The target is a response regulator receiver domain-containing protein from Sporomusa, and the binder is a 76-residue minibinder.

Target sequence: MYKLIVVDDEELERQAIRFIVDRYCPEISVVGEASDGALALQVAAQVQPDIVLMDIRMPEMTGLDAAKHMRAIVPEAKIIFLTASGNSNYVKDAANLGAADYMLEPVRPDKLVRSLHCITHSKLAEELTISANKFDIAGSIELLGKVAPLG

Starting design: MEELRELIEAYESQLANAEKFERKLKKRVATEKSGARRRFFQWVLRDNLALMRIKRIILRIAQEYYREYERRARNN

Predicted complex (target, then binder):
């Protein structure tokens, strides 16, 4: 189970991203959220994420600045940047930081899911990990079949 | 029986949270001025509603099974 944190200053965007990851990425758990770069560093230190999904532009500390500091805290984490702008300088800076991916906002759900699958497949996905969610849809249907009243 | 009760409780909680999320999404879709961002939240809303519909069906079936097992226990 890969651990992911979402860093974005807007709560509803974080909730939407969590929804997409929970529904389409069973190998990933969203274990933390942060509304700014400073909080992101604190959360990363606490939960030690494998993946950081980070908005480049945040009020007080940019995601690029946060990512520089974050490498000291979670050096093995894969960082995916989100941006409202295709600014070539941000793309170059993200590449120089070794970002795992760089995406335009609003995030296309299919691109997000593909990028996350690529990350989990390329390094730590040699064993398929089935979701531990006891009451996902498939598991719930299986349970109902087993406990159906007969007669 | 205990597993069935746990499923029911989990789905009730999940559906309550999904309804709160639905209300936030509807409000944002109604007020969002960016066409691209509005479409994104519309997509999330539509997918959330579809999932809620499926979970309601499963919950209804689970509740029917639970009531039947309670009825059988009383008739011992």
């Amino acid at each position: 189970m890969y651990k992911l944190i979402v860093v974005d200053d807007e709560e509803l965007e974080r909730q939407a991203i969590r929804f997409i990851v929970d529904r389409y990425c069973p190998e990933i758990s969203v274990v933390g959220e942060a509304s700014d770069g400073a909080l992101a560093l604190q959360v990363a230190a606490q939960v030690q994420p494998d993946i950081v999904l980070m908005d480049i532009r945040m009020p007080e500390m940019t995601g690029l600045d946060a990512a520089k500091h974050m490498r000291a805290i979670v050096p093995e984490a894969k960082i995916i940047f989100l941006t409202a702008s295709g600014n070539s300088n941000y793309v170059k800076d993200a590449a120089n930081l070794g970002a795992a991916d760089y995406m335009l906002e609003p995030v296309r759900p299919d691109k997000l899911v593909r990028s996350l699958h690529c990350i989990t497949h390329s390094k730590l996905a040699e064993e398929l990990t089935i979701s531990a969610n006891k009451f996902d849809i498939a598991g719930s249907i299986e349970l109902l079949g087993k406990v159906a009243p007969l007669g | 029986m205990e597993e069935l009760r746990e499923l029911i409780e989990a789905y009730e909680s999940q559906l309550a949270n999904a309804e709160k999320f639905e209300r936030k999404l509807k409000k944002r879709v109604a007020t969002e001025k960016s066409g691209a961002r509005r479409r994104f939240f519309q997509w999330v809303l539509r997918d959330n509603l579809a999932l809620m519909r499926i979970k309601r069906i499963i919950l209804r079936i689970a509740q029917e099974y639970y009531r039947e097992y309670e009825r059988r226990a009383r008739n011992n």

Both the structures and the outcomes described here were computed by a structure prediction model; nothing was measured, and whether any of these designs binds is unknown.

## Design 1: R37Y

The first design made one edit to the starting design, R37Y, in the binder's second helix. Its predicted affinity rose by a large margin. Arg37 had formed salt bridges with the target's Glu10 and Glu13. Tyr37 gave these up and lay against Glu105 and Pro106 in a neighboring loop. Nearby, the binder's Lys24 gained contact with Leu12, and Asp47 with Tyr24. A likely reason is that an aromatic ring suits the proline surface better than a charged chain does. R37Y was carried forward, making this design the template, the best so far against which the next is compared.

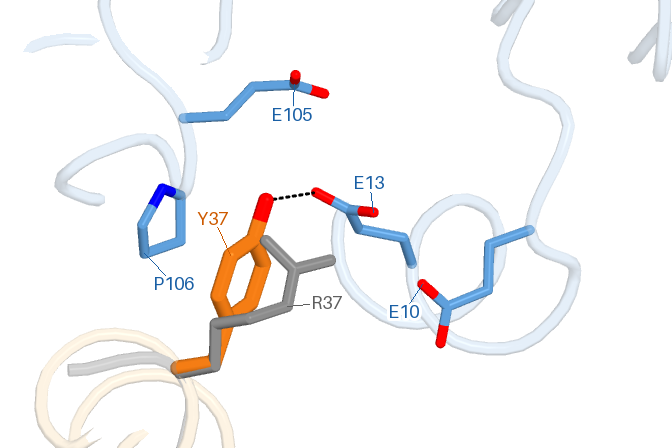
Close-up of R37Y, with the old side chain in gray, the new one in orange and the target's Glu10, Glu13, Glu105 and Pro106 in blue. Here and below, any dashes link polar atoms that lie close in one sampled model; the discussion ignores those that don't recur across predictions.

## Design 2: F21Y, F40Y, I54M

Three edits were made together: F21Y in helix 1, and F40Y and I54M in helix 2. The combination was computed to be strongly unfavorable, and the template stayed as it was. In the template, Phe21 touched the target's Leu12, Gln15 and Phe19; Phe40 sat among Ala16, Ile20, Pro106, Val107 and Pro109; and Ile54 met Ile137. The model could not place the edited binder reliably, so no new contacts can be read. Both tyrosines bring a polar hydroxyl to largely nonpolar surroundings, which may have hurt, but the three edits cannot be separated.

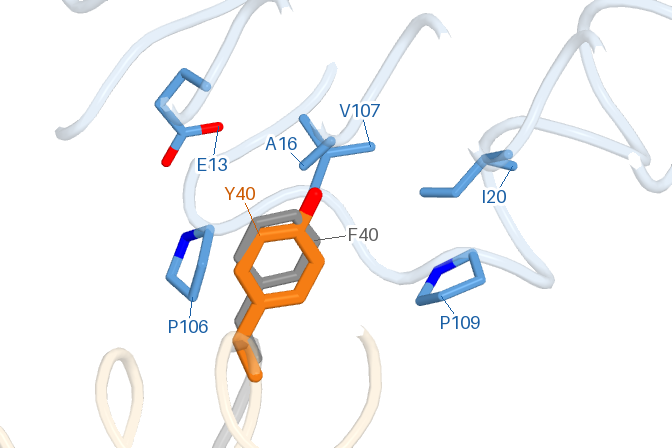
Close-up of F40Y with the target's Glu13, Ala16, Ile20, Pro106, Val107 and Pro109.

## Design 3: W43H

This design carried a single edit in helix 2, W43H. It was predicted to impair binding severely, so Trp43 was kept. Trp43 had spanned the target's Ile20, Tyr24 and Pro109; His43 reached only Pro109. The binder's Val44 picked up Ile20, but Leu25 lost Leu12, and Asp47 lost its packing against Arg23 and Tyr24. Histidine is smaller and more polar than tryptophan, which probably left this nonpolar patch poorly covered.

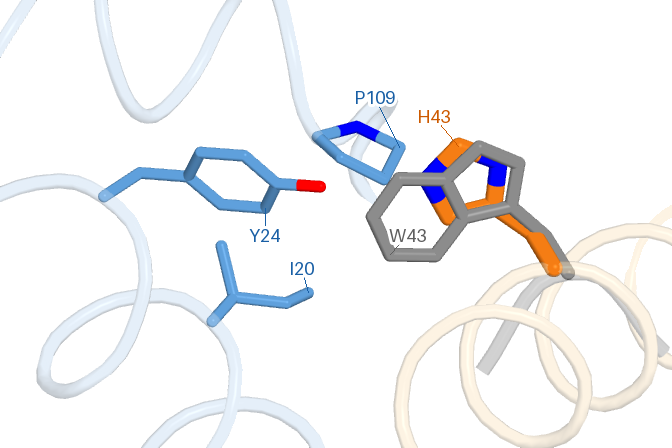
Close-up of W43H with the target's Ile20, Tyr24 and Pro109.

## Design 4: F41Y, D47N, N48R

Helix 2 took three neighboring edits: F41Y, D47N and N48R. By the score the result was far inferior to the template, which was retained. There, Phe41 covered Leu12, Asn48 touched Phe19, and Asp47 formed a salt bridge with Arg23 and a hydrogen bond to Tyr24 while also lying against Phe19. The edited binder had no dependable placement. Asparagine has no charge with which to pair with Arg23, a plausible part of the loss, though any of the three edits could be responsible.

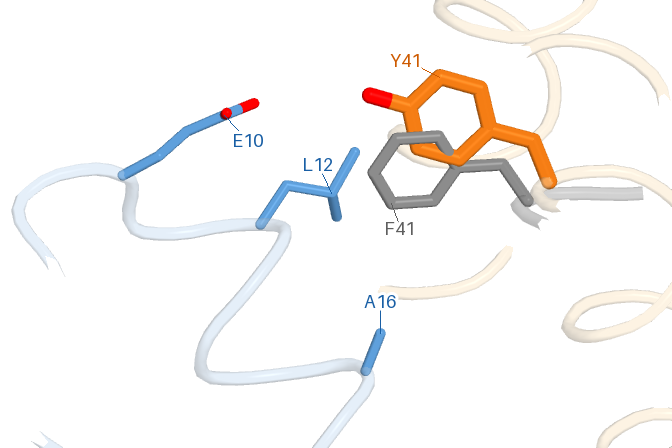
Close-up of F41Y, laid onto the earlier design's pose, with the target's Glu10, Leu12 and Ala16.

## Design 5: K24W, R28H, A62V, Y65I

Two edits fell in helix 1, K24W and R28H, and two in helix 2, A62V and Y65I. The predicted effect was strongly negative, and none was adopted. Lys24 and Arg28 had each paired with a target glutamate, Glu11 and Glu10 respectively, and both also touched Leu12. Ala62 only grazed Leu144, while Tyr65 lay against Leu144, Ala148 and Pro149. No trustworthy contacts were modelled for the replacements. Weakening two positive charges that face acidic residues may have contributed, but the design does not show which edit did the harm.

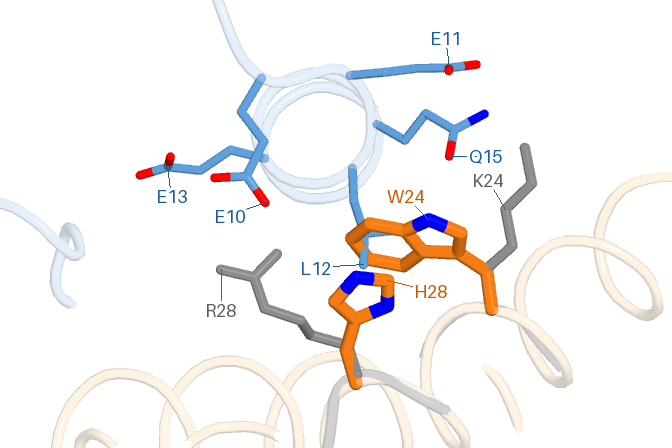
Close-up of K24W and R28H, laid onto the earlier design's pose, with the target's Glu10, Glu11, Leu12, Glu13 and Gln15.

## Design 6: R28L

Here R28L, in helix 1, was tested alone. Predicted affinity fell sharply, and the template kept its arginine. Arg28 combined a salt bridge to the target's Glu10 with packing against Leu12. Leucine could still offer a nonpolar surface to Leu12 but has no charge for Glu10, and the model no longer settled on a clear binding arrangement. Since nothing else changed, the loss belongs to this edit, and the missing positive charge is its likeliest cause.

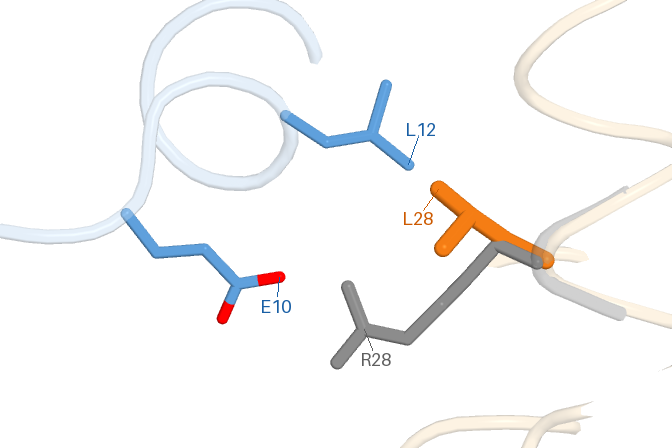
Close-up of R28L, laid onto the earlier design's pose, with the target's Glu10 and Leu12.

## Design 7: F21M

The only edit was F21M, in helix 1. It was computed to be highly unfavorable, and Phe21 remained in the template. Met21 still touched the target's Gln15 and Phe19 and added Ala16, but it lost Leu12. That modest exchange does not by itself account for so large a drop. The missing aromatic ring may matter more than the number of neighbors suggests.

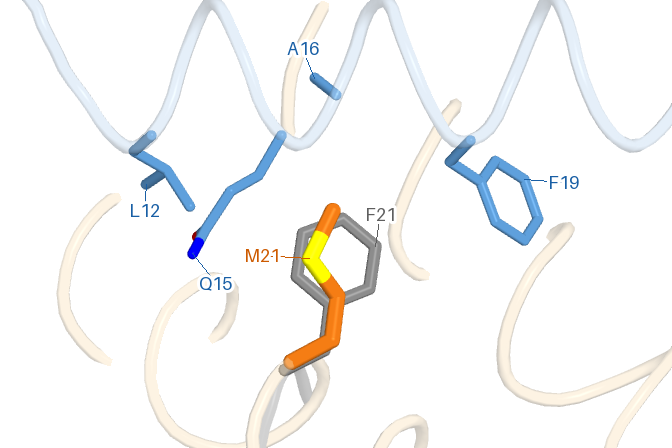
Close-up of F21M with the target's Leu12, Gln15, Ala16 and Phe19.

## Design 8: E3D, Y37T, F41I

This design joined E3D in helix 1 with Y37T and F41I in helix 2. The outcome was far inferior by the score, so the template was unchanged. In it, Glu3 rested on the target's Leu143, Tyr37 on Glu105 and Pro106, and Phe41 on Leu12. The new side chains could not be positioned with any certainty. Y37T and F41I both replace an aromatic ring with a smaller side chain, which could have cost coverage, but the edits were not tested apart.

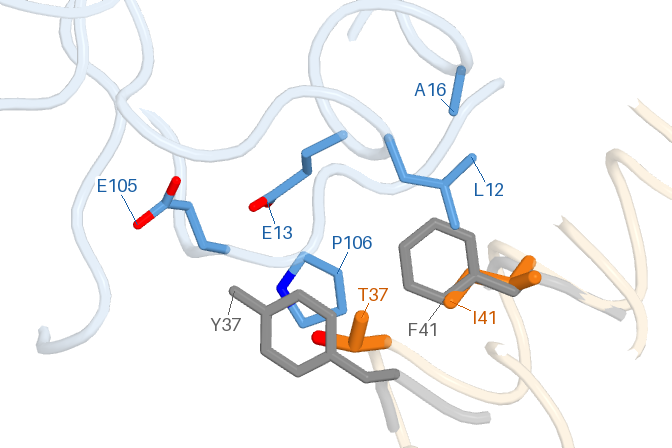
Close-up of Y37T and F41I, laid onto the earlier design's pose, with the target's Leu12, Glu13, Ala16, Glu105 and Pro106.

## Design 9: D47E, L49I, Y65I

Three edits in helix 2 came together: D47E, L49I and Y65I. The set was predicted to improve binding, and all three entered the template. Glu47 kept its hydrogen bond to Tyr24 and its contact with Phe19, while the salt bridge and packing against Arg23 were absent from this model. Residue 49 had no steady contact before or after. Ile65 held Leu144, Ala148 and Pro149 and added Val147, and the unedited Tyr37 gained Glu13. Isoleucine's nonpolar side chain suits that patch, a possible source of the gain, although the credit cannot be divided.

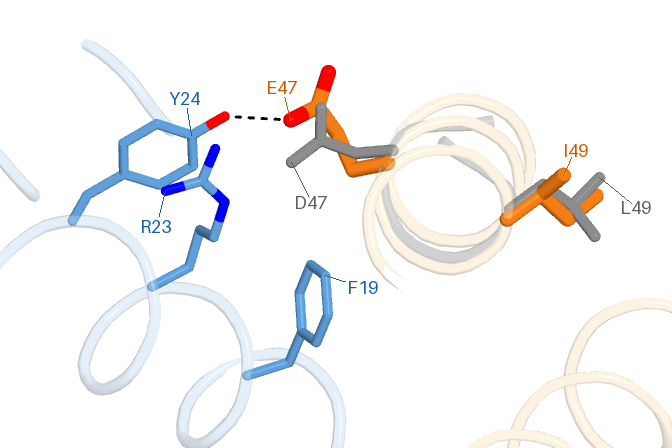
Close-up of D47E and L49I with the target's Phe19, Arg23 and Tyr24.

## Design 10: R72L

A single edit, R72L, was made toward the end of helix 2. Predicted affinity was essentially unchanged, and the template kept Arg72. Arg72 had lain against the target's Pro149; Leu72 had no lasting contact. Elsewhere, the binder's Leu51 gained Phe19. The contact at position 72 therefore appears to contribute little.

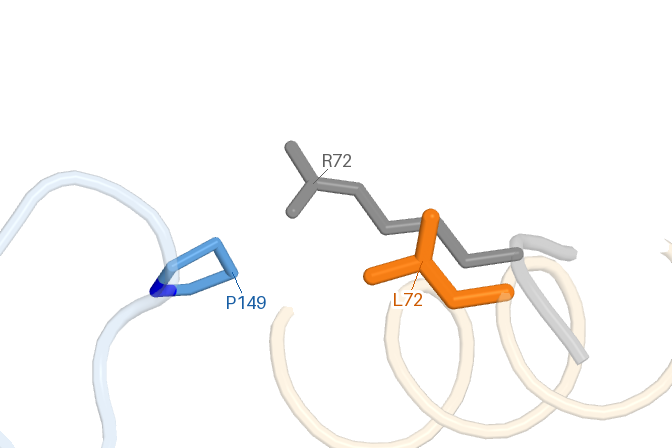
Close-up of R72L with the target's Pro149.

## Design 11: E3F, E19D, A36S, E68L

Four edits were combined: E3F and E19D in helix 1, A36S and E68L in helix 2. The predicted effect was positive, a clear but not large gain, and all four were carried forward. Phe3 kept Glu3's contact with Leu143 and added Val147. Ser36 stayed on Pro106 and Leu68 on Pro149, while residue 19 touched nothing steadily in either form. Among unedited residues, Ile58 gained Ile141 and Ala62 gained Leu144, but Leu7 lost Leu143 and Ile65 lost Val147. Exchanging charged glutamates for nonpolar side chains at positions 3 and 68 fits these nonpolar neighbors, but no single edit can claim the improvement.

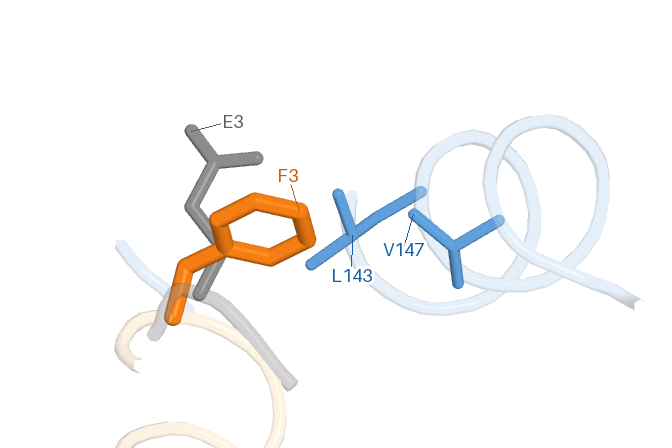
Close-up of E3F with the target's Leu143 and Val147.

## Design 12: L25Q, F41M, E47Q, I58N

L25Q in helix 1 was joined by F41M, E47Q and I58N in helix 2. Together they were predicted to impair binding greatly, and the template was left alone. Its Leu25 and Phe41 both covered the target's Leu12, Ile58 touched Ile137 and Ile141, and Glu47 paired with Arg23, bonded to Tyr24 and met Phe19. The model gave no reliable view of the replacements. Two edits put polar amides where nonpolar side chains had been, and E47Q removed a charge; any of these may have weakened the fit.

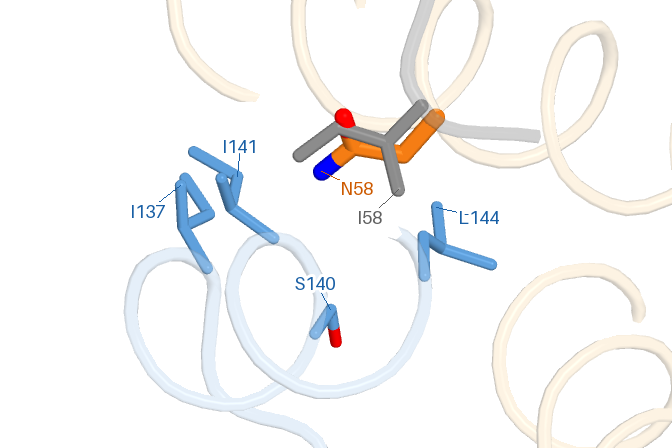
Close-up of I58N, laid onto the earlier design's pose, with the target's Ile137, Ser140, Ile141 and Leu144.

## Design 13: A10M, Y11I, E47D, R72L

The edits were A10M and Y11I in helix 1, with E47D and R72L in helix 2. The score hardly moved, and the template was kept. Many contacts nevertheless changed. Ala10 had touched Phe135, and Tyr11 had packed against Phe135 and Ser140 while hydrogen-bonding to Ser140 and to the backbone of Phe135; their replacements made no steady contact. Glu6 also lost Lys134 and Phe135, and Leu7 lost Phe135. Asp47 kept the Arg23 salt bridge and Tyr24 hydrogen bond and packed against both residues as well as Phe19, Phe41 gained Glu13, and Leu72 again touched nothing. The contacts do not explain why such losses left the score level.

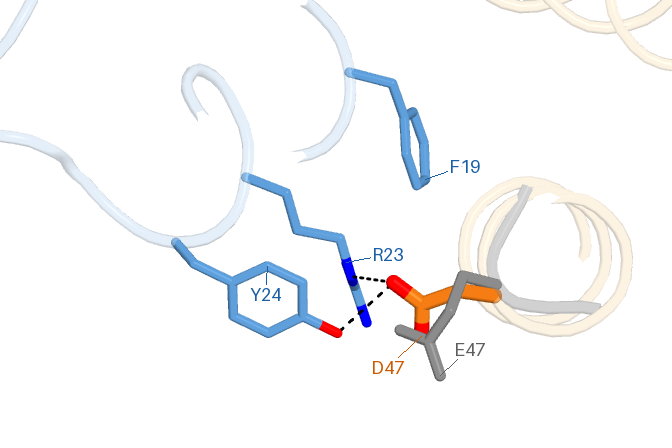
Close-up of E47D with the target's Phe19, Arg23 and Tyr24.

## Design 14: F3Y, L25K, Y37F, F41L

This design paired F3Y and L25K in helix 1 with Y37F and F41L in helix 2. Predicted affinity dropped steeply, and no edit was kept. In the template, Phe3 met Leu143 and Val147, Leu25 and Phe41 met Leu12, and Tyr37 touched Glu13, Glu105 and Pro106 while hydrogen-bonding to Glu13. The altered interface could not be modelled with assurance. Phenylalanine lacks the hydroxyl needed for a side-chain bond to Glu13, and lysine puts a charge beside Leu12; either could have hurt, but neither was isolated.

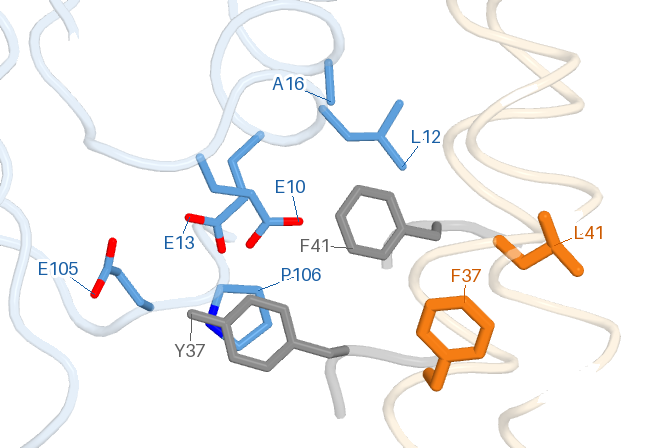
Close-up of Y37F and F41L, laid onto the earlier design's pose, with the target's Glu10, Leu12, Glu13, Ala16, Glu105 and Pro106.

## Design 15: F3M, R28Q, S36K

F3M and R28Q in helix 1 were tried with S36K in helix 2. The combination was inferior by the score, plainly though not drastically, so the template stood. Met3 kept Leu143 but lost Val147. Gln28 still touched Leu12 without the salt bridge to Glu10, and Lys36 remained on Pro106. Leu7 lost Leu144, Ile58 lost Ile141, and Tyr69 lost Pro149. The uncharged Gln28 offers one plausible reason, but the other edits may share the cost.

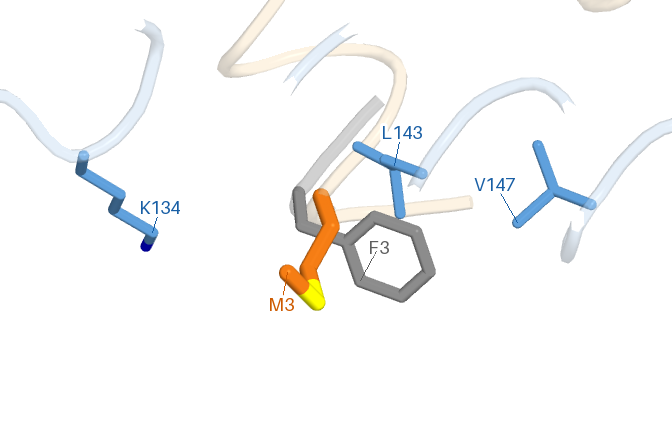
Close-up of F3M with the target's Lys134, Leu143 and Val147.

## Design 16: R28W, F40Y, I58L

R28W in helix 1 accompanied F40Y and I58L in helix 2. The set was computed to be very unfavorable, and the template remained in place. It had Arg28 paired with Glu10 and resting on Leu12, Phe40 set among Ala16, Ile20, Pro106 and Val107, and Ile58 against Ile137 and Ile141. No firm placement emerged for the edited side chains. Tryptophan cannot replace arginine's charge opposite Glu10, which may explain part of the fall; the shares of the other two edits are unknown.

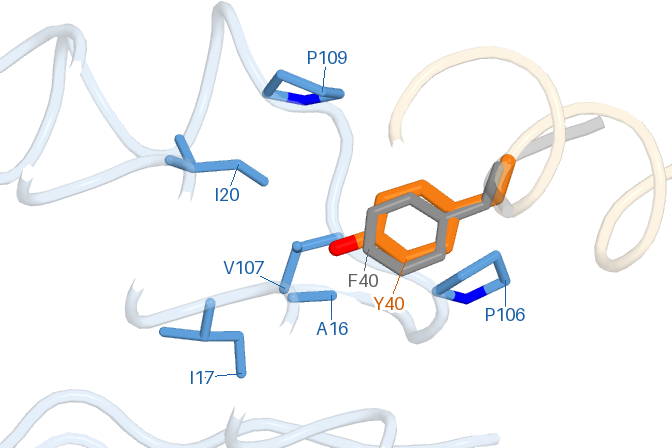
Close-up of F40Y, laid onto the earlier design's pose, with the target's Ala16, Ile17, Ile20, Pro106, Val107 and Pro109.

## Design 17: E6Y, F21L, F41L

Helix 1 received E6Y and F21L, and helix 2 received F41L. The predicted effect was strongly negative, and the template was not altered. Glu6 had formed a salt bridge with Lys134 and touched Phe135, Phe21 had met Leu12, Gln15 and Phe19, and Phe41 had covered Leu12. The new contacts were too uncertain to interpret. This design removed one charge and two aromatic rings, all possible contributors.

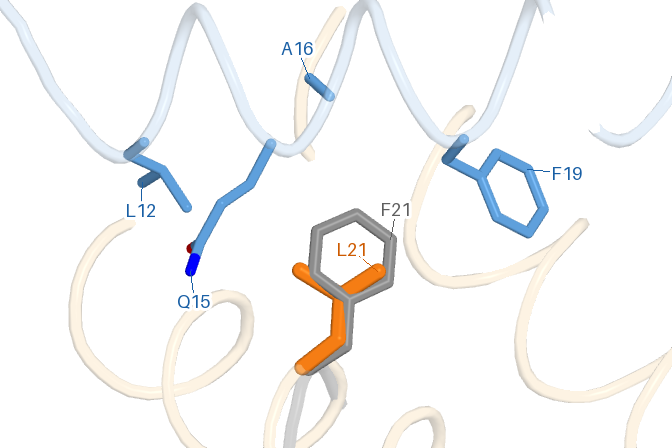
Close-up of F21L with the target's Leu12, Gln15, Ala16 and Phe19.

## Design 18: T31S

The sole edit was T31S, in helix 1. It left the score about level, and the template kept Thr31. Neither side chain made a steady contact with the target, although the binder's Leu7 lost Leu144 in the new model. A small polar residue replaced another away from the interface, consistent with the flat result.

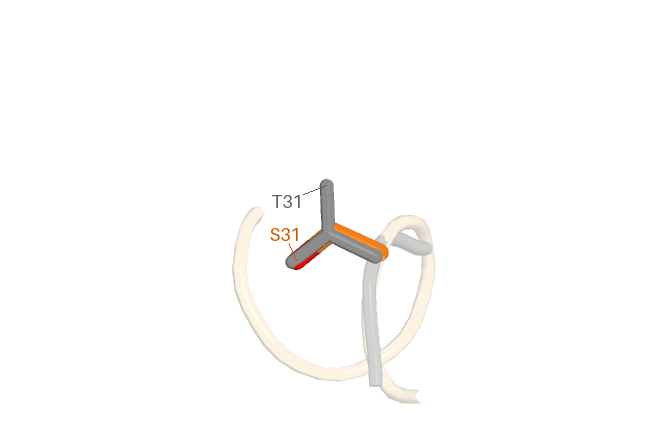
Close-up of T31S, with no target residue close enough to be drawn.

## Design 19: A16K

The last design changed the binder's own Ala16, in helix 1, to lysine: A16K. Predicted affinity was again nearly the same, and the edit was not adopted. Neither side chain held a steady target contact, so the added charge probably had no close partner to help or offend.

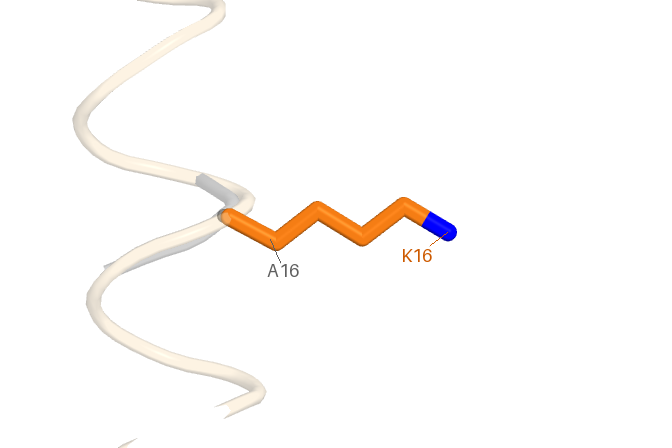
Close-up of A16K, with no target residue close enough to be drawn.

## The final design

The best design overall was Design 11, whose predicted affinity was far above that of the starting design. It carries R37Y, D47E, L49I, Y65I, E3F, E19D, A36S and E68L.

Final sequence: MEFLRELIEAYESQLANADKFERKLKKRVATEKSGSYRRFFQWVLRENIALMRIKRIILRIAQEIYRLYERRARNN

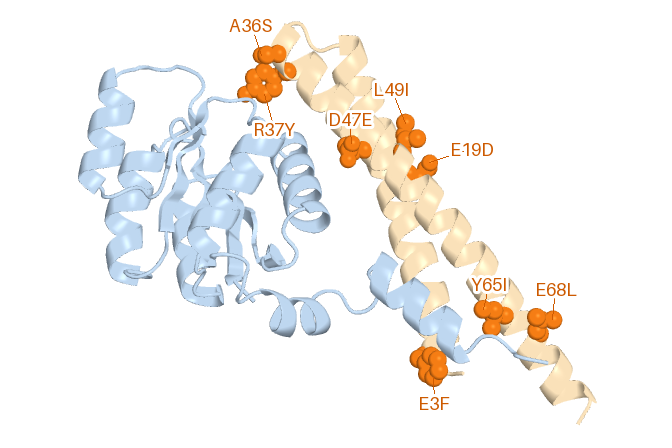
The whole final complex, with the target in pale blue, the binder in pale orange and the side chains that differ from the start shown as orange spheres.

## What this target wants from a binder

The predictions favor a binder that covers the target's nonpolar surface with large side chains and matches its charges around the edge. The clearest evidence comes from single edits. Tyrosine at position 37, beside Glu105 and Pro106, was far better than arginine. Trp43 and Phe21 were far better than histidine and methionine, respectively. Arg28, facing Glu10 and Leu12, was far better than leucine, and no design that replaced it gained.

Other positions carry more doubt because their edits came in groups. Every design that changed Phe40 or Phe41 fell far behind, so keeping phenylalanine at both is the cautious choice. Polar replacements at Leu25 and Ile58 also appeared only in failing combinations, as did the conservative I58L. At position 47, aspartate and glutamate both appeared in strong designs, whereas their uncharged amides appeared only in poor ones; an acid opposite Arg23 and Tyr24 is favored.

Toward the other end of the interface, Phe3, Ile65 and Leu68 belong to combinations that improved the score, in keeping with nonpolar neighbors such as Leu143, Leu144 and Pro149. Ile65 also appeared in a failing group, so it is no guarantee. Positions 16, 31 and 72 tolerated their single edits and offer freedom for other needs. Contact counts alone are a poor guide: methionine at 21 kept several neighbors yet scored far worse, while losing the contacts of Tyr11 in a group of edits cost nothing overall. What to avoid, on this evidence, is giving up the aromatic rings at 21 and 43 or the positive charge at 28.